Side-chain swaps in a nanobody against a MarR family regulator

The target is a DNA-binding MarR family transcriptional regulator from Alphaproteobacteria.

Target sequence: MMIDGYVSATGVGDVDAVAQALSMMREASQLERLLDAYFNSHSLSQLKFHILIVIDREPDTDSLRQSEINQRLDISKPVLHRTVASLLKDGLLVRRDDPEDSRAHRLALTDASKTVLASILPGYFETISDFMEKQP

Starting nanobody, numbered sequentially rather than by an antibody scheme: QVQLVESGGGLVQAGGSLRLSCAASGIIDDITTMGWYRQAPGKERELVAGIIIGLGIGYYADSVKGRFTISRDNAKNTVYLQMNSLKPEDTAVYYCAARGPNPYDASYWGQGTQVTVSS

Co-folded model of the target and the binder:
């Protein structure tokens, strides 16, 4: 690997720590590609999946405001807005009135999205488990 | 407004097959999903299968996966439910349902068609 040459030449950094970080980044990229392929085979994206999961796993309610979803996912507001709009157009989300503020709207899953999540979750976990088992 | 008309129900022996049809009419351009629900006596209405119109993807309740197939004829605005390997537990009134053009709209429902599976 070229890492040893750069650290040795500069006298800065820890060869083992840098190598470990690059290995972690490589493994993460590999997993990301497997998950992308998995979701694409189900006509879904990871972000769409994560939005649905965040709402599905909410312990106290069956709906969330878009701002609450944004807070949980740490993504840009424009990306979330476009993705929510796509989910609404596909019938995978619906808007409901907020009982505490009649001008606010909450996002909830539909029977379609609940059913889609239930069908893809086992393969999602299996993909991750298989990947992690093969790592050194 | 969306109007849904079901057909194809009836009596069939266990192991047999039926094909349900649901024809949609009215203002149908923005329907997002169409599908089937069923209600057996003394039970709540439950999802059987549906299709996401924009994506062309079918989705199924676990109890019918591998036995039932949903499909759509775009030219006729008709959704079909092919029900194979029928069991007595599949006996119910089957309702066609569609989600309307507005995200706040309630689902539209057909009148229901009886499916009876004798053992």
């Amino acid at each position: 690997m070229m890492i040893d040459g750069y650290v040795s030449a500069t006298g800065v950094g820890d060869v083992d720590a840098v190598a470990q970080a690059l290995s972690m980044m490589r493994e993460a990229s590999q997993l990301e590609r497997l998950l992308d392929a998995y979701f694409n085979s189900h006509s879904l994206s990871q972000l769409k999946f994560h939005i649905l999961i965040v709402i599905d796993r909410e312990p106290d309610t069956d709906s969330l405001r878009q701002s609450e979803i944004n807070q949980r996912l740490d993504i840009s507001k424009p990306v979330l807005h476009r993705t929510v709009a796509s989910l609404l157009k596909d019938g995978l989300l619906v808007r409901r009135d907020d009982p505490e503020d009649s001008r606010a709207h909450r996002l909830a899953l539909t029977d379609a999205s609940k059913t889609v999540l239930a069908s893809i979750l086992p393969g999602y976990f299996e993909t991750i488990s298989d990947f992690m088992e093969k790592q050194p | 407004q969306v109007q849904l008309v079901e057909s194809g129900g009836g009596l069939v022996q266990a192991g047999g097959s039926l094909r349900l049809s649901c024809a949609a009419s009215g203002i149908i351009d923005d329907i997002t999903t169409m599908g089937w629900y069923r209600q057996a006596p003394g039970k709540e209405r439950e999802l059987v299968a549906g299709i996401i119109i924009g994506l062309g993807i079918g989705y199924y309740a676990d109890s019918v996966k591998g036995r039932f197939t949903i499909s759509r004829d775009n030219a006729k605005n008709t959704v079909y439910l092919q029900m194979n390997s029928l069991k007595p537990e599949d006996t119910a009134v089957y309702y066609c349902a569609a989600r309307g053009p507005n995200p706040y709209d309630a689902s539209y429902w057909g009148q229901g068609t009886q499916v009876t599976v004798s053992s």

Every structure and every effect on binding described here comes from computation, not from measurement.

The first variant, Y59W/R99V, ranks far lower than the starting design. In the original nanobody, Tyr59 of CDR2 lies against the target's helical residues Ala112 and Thr115, and Arg99 of CDR3 rests on the target's strand residue Val94. The swaps enlarge the ring and replace a long, charged side chain with a short, branched one. The model cannot place this variant reliably, so there are no new contacts to read, and neither swap can be blamed alone.

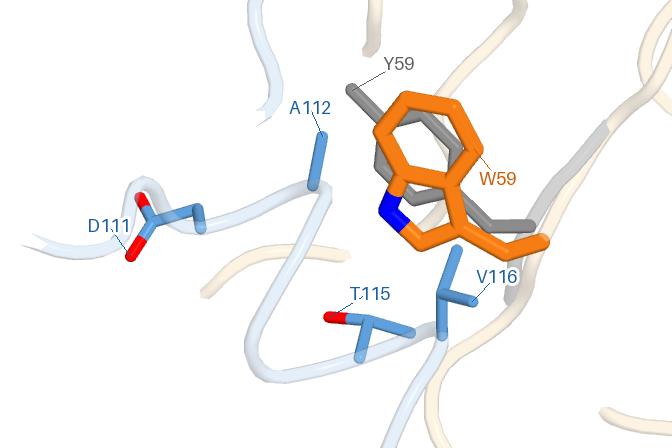
Y59W laid onto the earlier pose near target Asp111, Ala112, Thr115 and Val116, with the old side chain gray, the new one orange and target residues blue. Dashes in these pictures mark polar contacts in a single prediction; the description keeps to bonds found in a majority of the models.

T33W/I52L is also far less likely to bind than the start, by the model. Thr33 in CDR1 only grazes target Asp90, Gly91 and Ala112, while Ile52 in CDR2 sits against target Asp90 and Leu92. No dependable complex emerges after the swaps. Tryptophan may be too bulky, or leucine may fit less well than isoleucine, but the pair does not separate these possibilities.

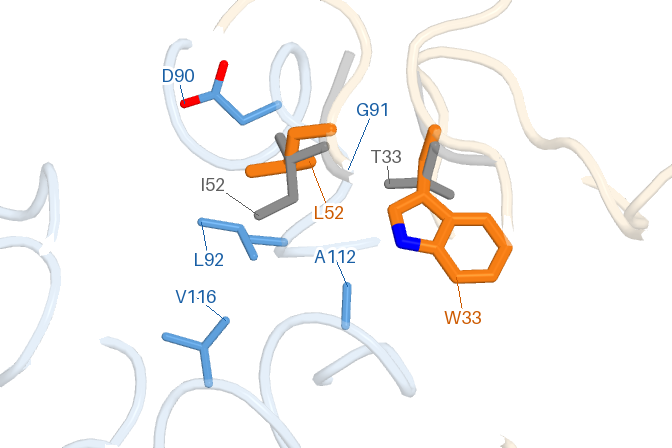
T33W/I52L laid onto the earlier pose, with target Asp90, Gly91, Leu92 and Ala112.

P103S/A106P, both in CDR3, ranks higher and becomes the running best. Pro103 brushes target Leu88, Val94 and Arg95, and serine is just as lightly engaged, near target Val94 and Thr110. Position 106 has no lasting contact either way. The gains appear elsewhere: binder Thr32 meets target Gly91, binder Tyr59 reaches target Val116, and binder Arg99 forms a salt bridge with target Asp111. Because proline restricts the backbone, moving it probably reshapes the loop and lets the nanobody settle differently.

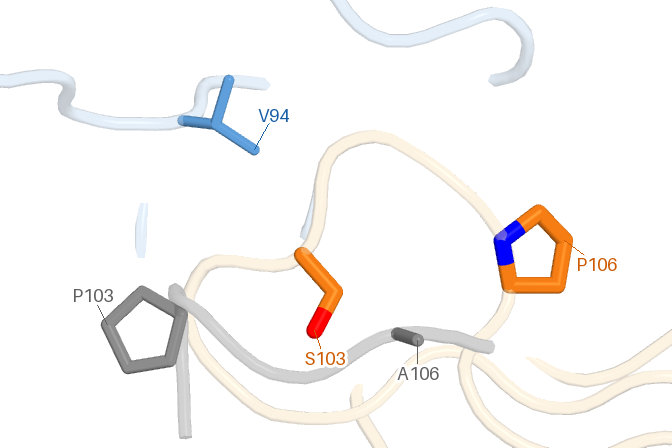
P103S/A106P near target Val94, with the old binder laid onto the new pose.

With L55F/S103A, the nanobody is expected to be a much weaker binder than the running best. Leu55 in CDR2 leans on target Asp90, and Ser103 skims target Val94 and Thr110. The variant has no trustworthy pose. A rigid phenyl ring might crowd the space that leucine fills, though this pair does not isolate that swap.

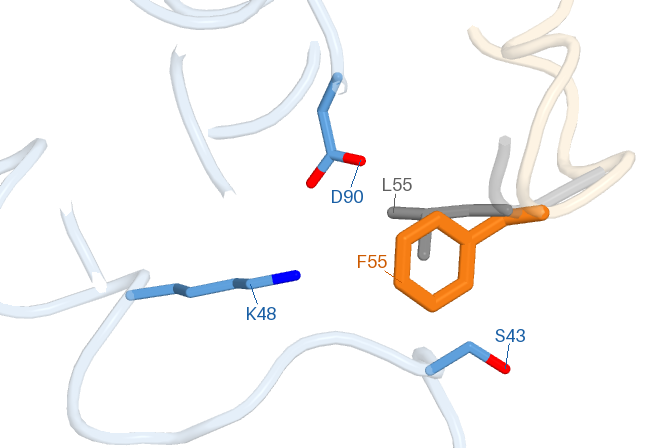
L55F laid onto the earlier pose, with target Ser43, Lys48 and Asp90.

Y104E makes binding more likely, by the model, and is carried forward. In the preceding design, this CDR3 tyrosine lies against target Val94 and Arg96. Glutamate keeps the Val94 contact and forms a salt bridge with Arg96, while binder Asn102 gains a contact with Val94 as well. A negative charge appears to suit this arginine-bearing strand better than an aromatic ring does.

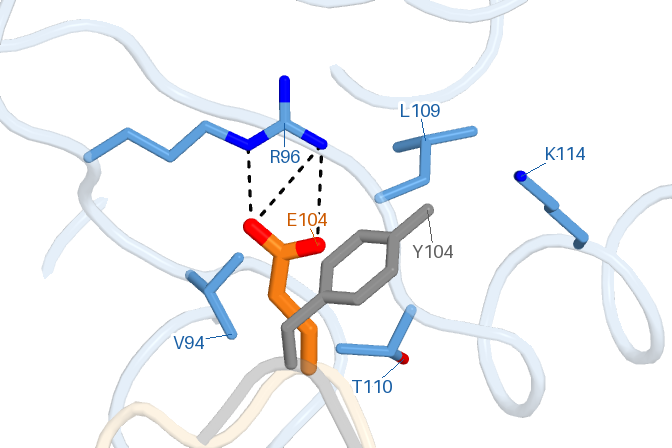
Y104E with target Val94, Arg96, Leu109, Thr110 and Lys114.

S103M ranks about level with the running best, so serine stays. Methionine, like serine, makes only glancing contact with target Val94 and Thr110. The longer, nonpolar side chain apparently finds nothing further to grip.

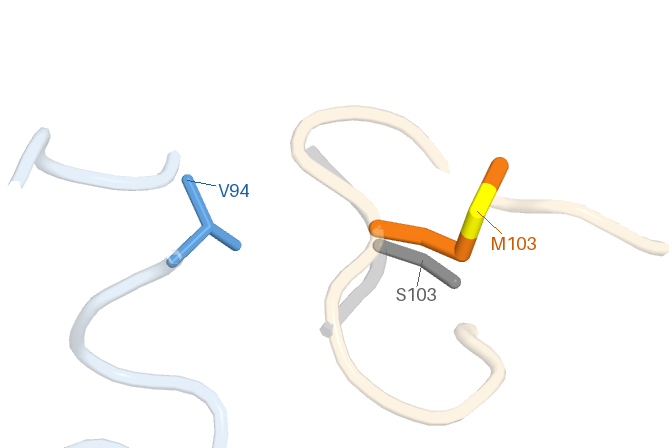
S103M beside target Val94.

R99L/S103F ranks far lower. Arg99 rests on target Thr110 and pairs with target Asp111; leucine touches Val94 and Thr110 but cannot make the salt bridge. Phe103 only brushes target Val94 and Arg95. Elsewhere, binder Leu47, Ile52 and Ile57 lose their respective contacts with target Thr115, Leu92 and Ser43, and binder Glu104 comes close to the like charge of target Asp62. The disturbance is widespread, and the lost charge pair is plausibly only part of the cost.

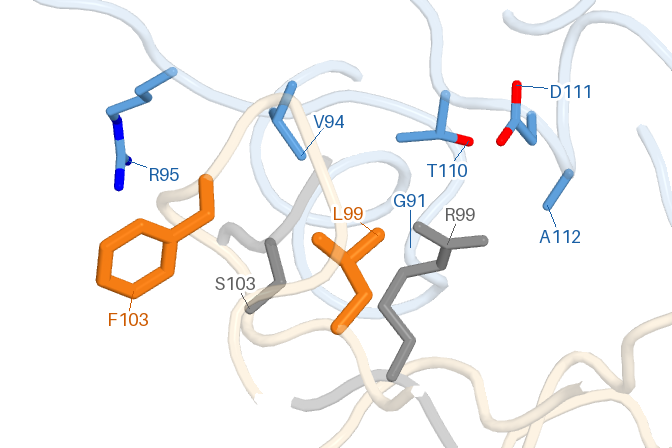
R99L/S103F with target Val94, Arg95, Thr110 and Asp111.

N102D is expected to give a much weaker binder. Asn102 in CDR3 sits against target Val94 and Arg95 and hydrogen-bonds to the Arg95 backbone. Aspartate keeps both interactions with Arg95 and even adds a salt bridge to it, but loses Val94. These contacts do not readily explain so large a drop. One possibility is that taking a charged group out of water here costs more than the salt bridge returns.

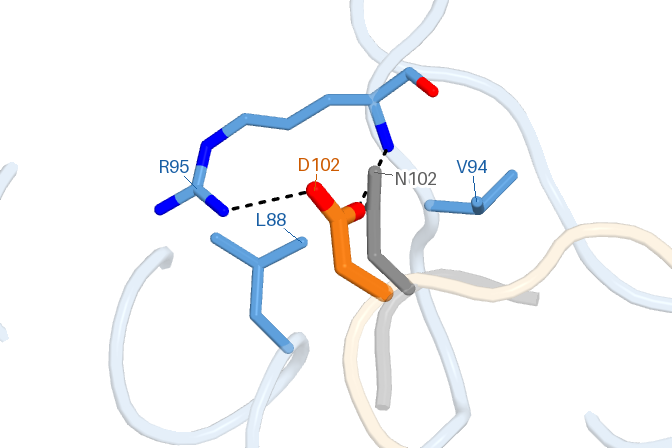
N102D with target Leu88, Val94 and Arg95.

S103P, which restores the original proline while keeping Pro106, ranks far lower than the running best. Proline grazes target Val94 but no longer Thr110, and the neighboring binder Asn102 loses its hold on Val94. Since position 103 itself touches so little, a backbone constraint is the likely cause. This suggests that removing Pro103 contributed to the earlier gain, although the role of Pro106 remains untested on its own.

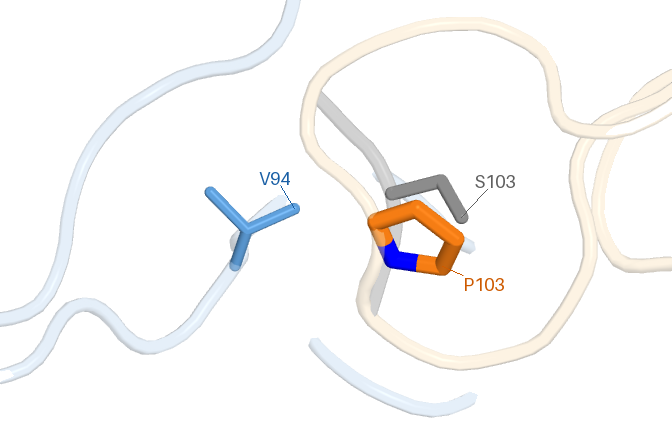
S103P beside target Val94.

S103A leaves the nanobody about as likely to bind as before, by the model, and is not kept. Alanine has the same faint contacts with target Val94 and Thr110, so the serine hydroxyl seems dispensable. This points toward L55F as the trouble in L55F/S103A, with the caveat that the earlier variant still carried Tyr104.

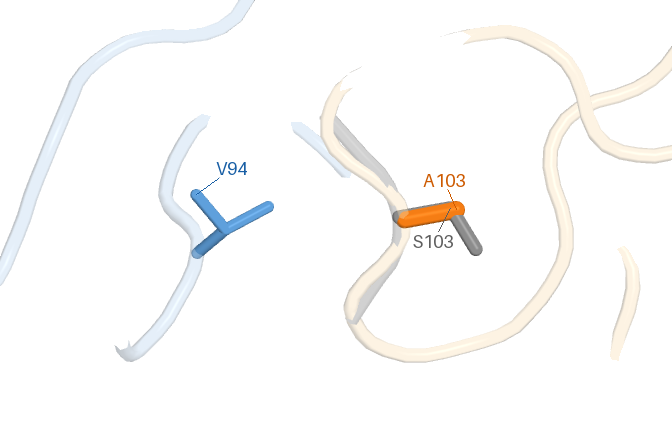
S103A beside target Val94.

R99L on its own ranks lower. Arginine's contact with target Thr110 and its salt bridge to Asp111 both disappear, and leucine finds no stable partner. Framework Leu47 also comes away from target Thr115. Arginine's reach and positive charge both seem useful beside this acidic residue. The drop is smaller than with R99L/S103F, which implies that phenylalanine adds a cost in that pairing.

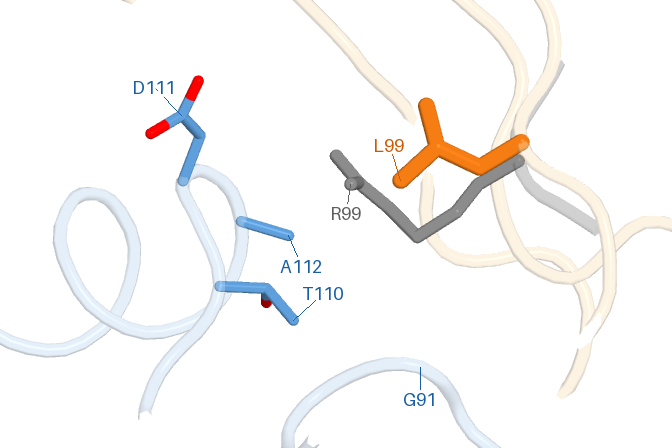
R99L with target Gly91, Thr110, Asp111 and Ala112.

D29S/N102G is far less likely to bind, by the model. Position 29 in CDR1 has no persistent target contact before or after. Gly102 makes a backbone-to-backbone hydrogen bond with target Arg95 but lacks asparagine's packing against the strand, and the nanobody shifts. Binder Thr32 moves from target Gly91 to Lys89, and binder Ile52 and Leu55 pick up target Ala112 and Leu92, respectively. Meanwhile, framework Tyr37 loses its hydrogen bond to target Asp111, and framework Leu47 leaves target Thr115. The new contacts apparently do not make up for those lost.

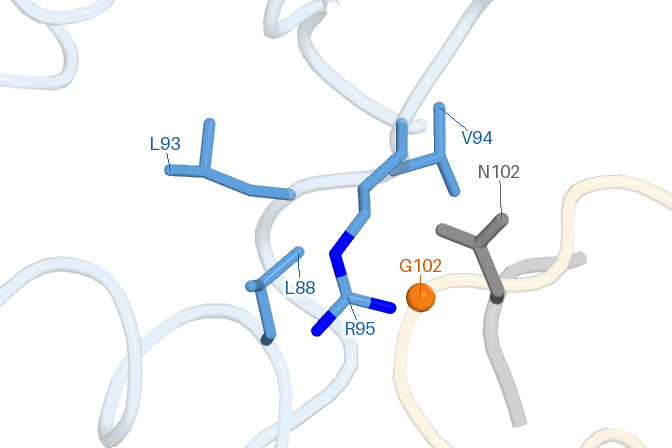
N102G, from the paired swap, with target Leu88, Leu93, Val94 and Arg95.

N102G alone also ranks far lower, and this time the model settles on no reliable pose. Removing the asparagine is thus enough for a large drop without D29S. The loss of its side chain against target Val94 and Arg95, perhaps together with glycine's extra flexibility, may leave CDR3 poorly anchored.

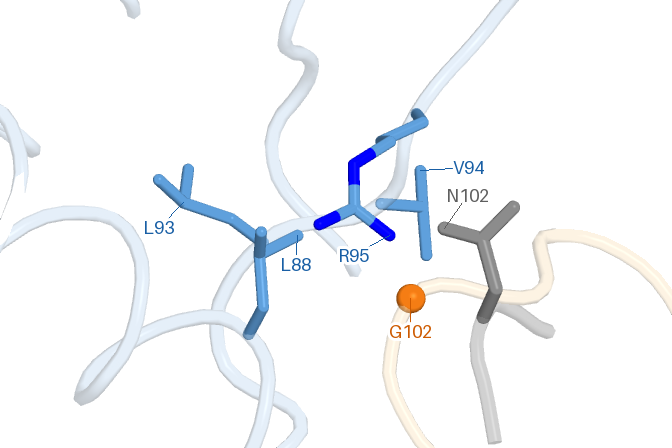
N102G with target Leu88, Leu93, Val94 and Arg95.

The T32N/E104D variant is expected to be a weaker binder. In CDR1, Asn32 keeps threonine's contact with target Gly91 and adds Asp90. Asp104 still forms a salt bridge with target Arg96, but lies against that arginine instead of Val94. Binder Asn102 also loses Val94, and binder Arg99 loses its salt bridge to target Asp111. The shorter acid may pull CDR3 out of position to reach its partner, though the effects of the two swaps cannot be separated.

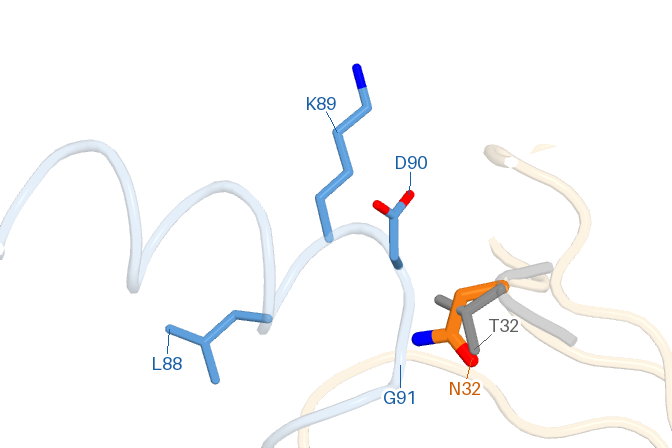
T32N with target Leu88, Lys89, Asp90 and Gly91.

R99P/S103Y ranks far lower. Tyr103 engages more of the target than serine does, lying against Leu88 and Lys89 and making a backbone-to-backbone hydrogen bond with Arg95, and binder Thr32 also reaches Lys89. Pro99, however, gives up target Thr110 and Asp111 and holds nothing in their place. Binder Leu47, Ile57 and Tyr59 lose target Thr115, Ser43 and Val116, respectively. The variant seems to gain on one helix at greater expense to the rest of the site.

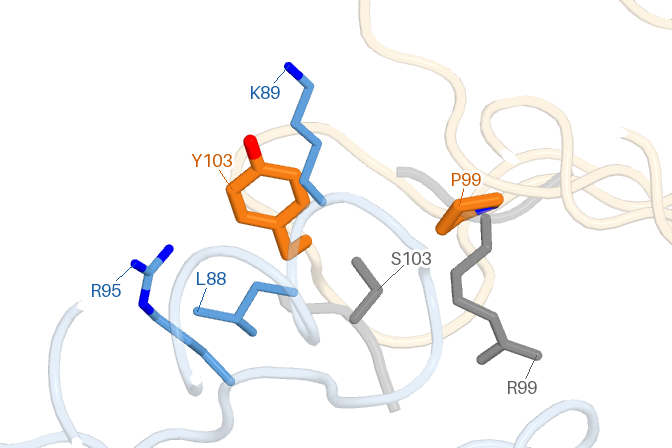
R99P/S103Y with target Leu88, Lys89 and Arg95, the old binder laid onto the new pose.

G54R/I57L, both in CDR2, is expected to be a stronger binder and becomes the running best. Gly54 scarcely reaches target Asp90, whereas arginine forms a salt bridge with it, hydrogen-bonds to target Ser86 and lies along target Lys89. At position 57, isoleucine's contact with target Ser43 fades to a light touch by leucine on His42 and Ser43. The contacts suggest that arginine drives the gain by reaching the polar face of a helix, but neither swap is tested alone.

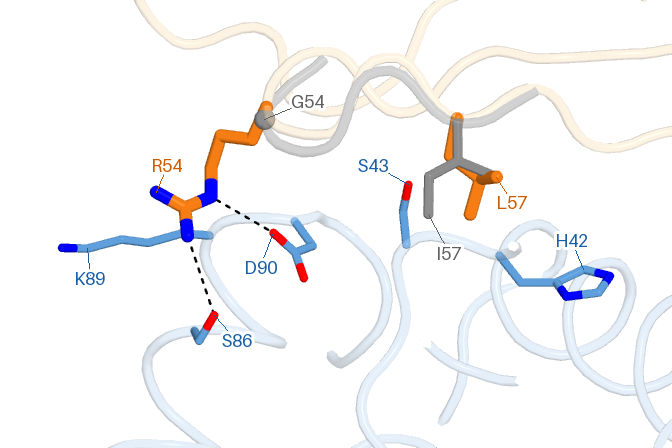
G54R/I57L with target His42, Ser43, Ser86, Lys89 and Asp90.

T32H ranks lower than this new running best. Threonine rests only on target Gly91. Histidine keeps that contact, adds Lys89, and hydrogen-bonds to the backbone of target Leu88 and Lys89, while binder Arg54 gains a hydrogen bond to the target's Ser86 backbone. The contacts do not explain the decline, and they show that a busier interface need not rank higher.

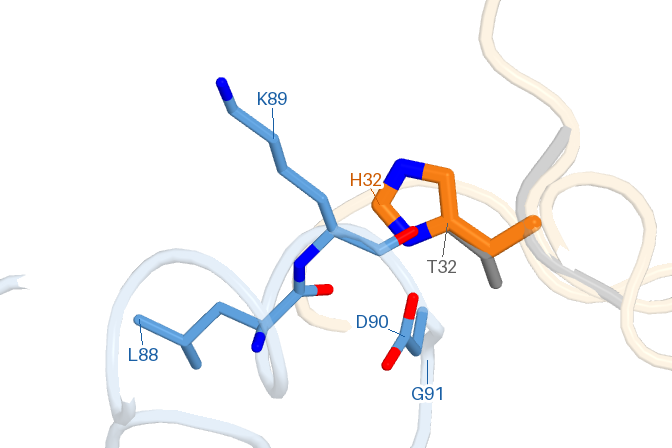
T32H with target Leu88, Lys89, Asp90 and Gly91.

N102G, now in the presence of Arg54 and Leu57, makes binding less likely, by the model. Asparagine's packing against target Val94 and Arg95 and its hydrogen bond to the Arg95 backbone give way to a faint touch on Val94. The penalty is milder than before, possibly because the revised CDR2 helps hold the nanobody in place, but Asn102 stays.

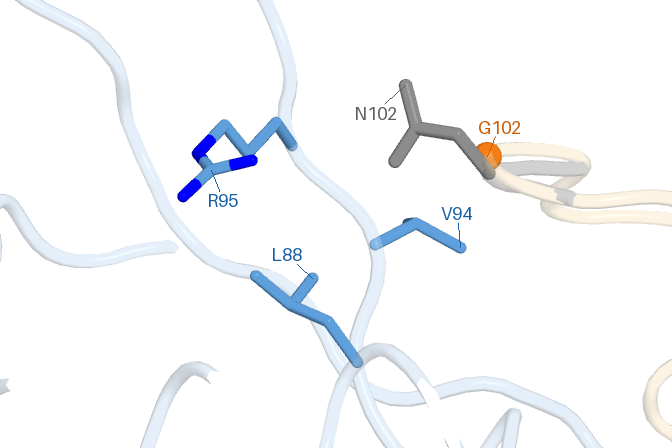
N102G with target Leu88, Val94 and Arg95.

The best design overall carries G54R/I57L/P103S/Y104E/A106P. It ranks far higher than the start, and its interface is predicted with confidence.

Final sequence: QVQLVESGGGLVQAGGSLRLSCAASGIIDDITTMGWYRQAPGKERELVAGIIIRLGLGYYADSVKGRFTISRDNAKNTVYLQMNSLKPEDTAVYYCAARGPNSEDPSYWGQGTQVTVSS

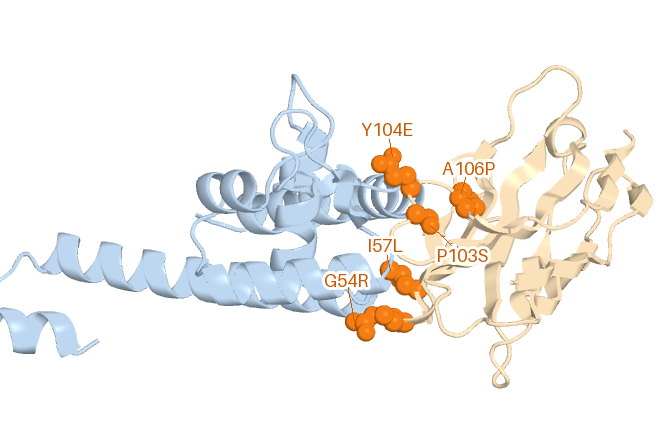
The whole final complex, with the target pale blue, the binder pale orange and the side chains that differ from the start as orange spheres.

Against this target, the predictions favor long, charged side chains that meet opposite charges: binder Arg54 with target Asp90, binder Arg99 with target Asp111, and binder Glu104 with target Arg96. Charge matching has limits, however. At binder position 102 they favor neutral asparagine, which lies against target Val94 and Arg95 and hydrogen-bonds to the strand's backbone, over both aspartate and glycine.

Around these residues, the favored design keeps a set of close contacts. Binder Tyr37 hydrogen-bonds to target Asp111, and binder Leu47 and Tyr59 together cover target Ala112, Thr115 and Val116. The binder's small Thr32 and aliphatic Ile52 and Leu55 fit the target stretch from Asp90 to Leu92. Variants with larger aromatic residues at binder positions 33, 55 or 59 rank far lower, although each also carries a second swap. Binder position 103 accepts serine, alanine or methionine about equally, and seems to matter mainly through loop shape.

The predictions argue against proline at binder position 103, histidine at 32, and giving up Arg99 or Asn102. They favor a binder that holds the target's Val94 to Arg96 strand and the helices on either side of it all at once, without trading one of these regions for extra contacts on another.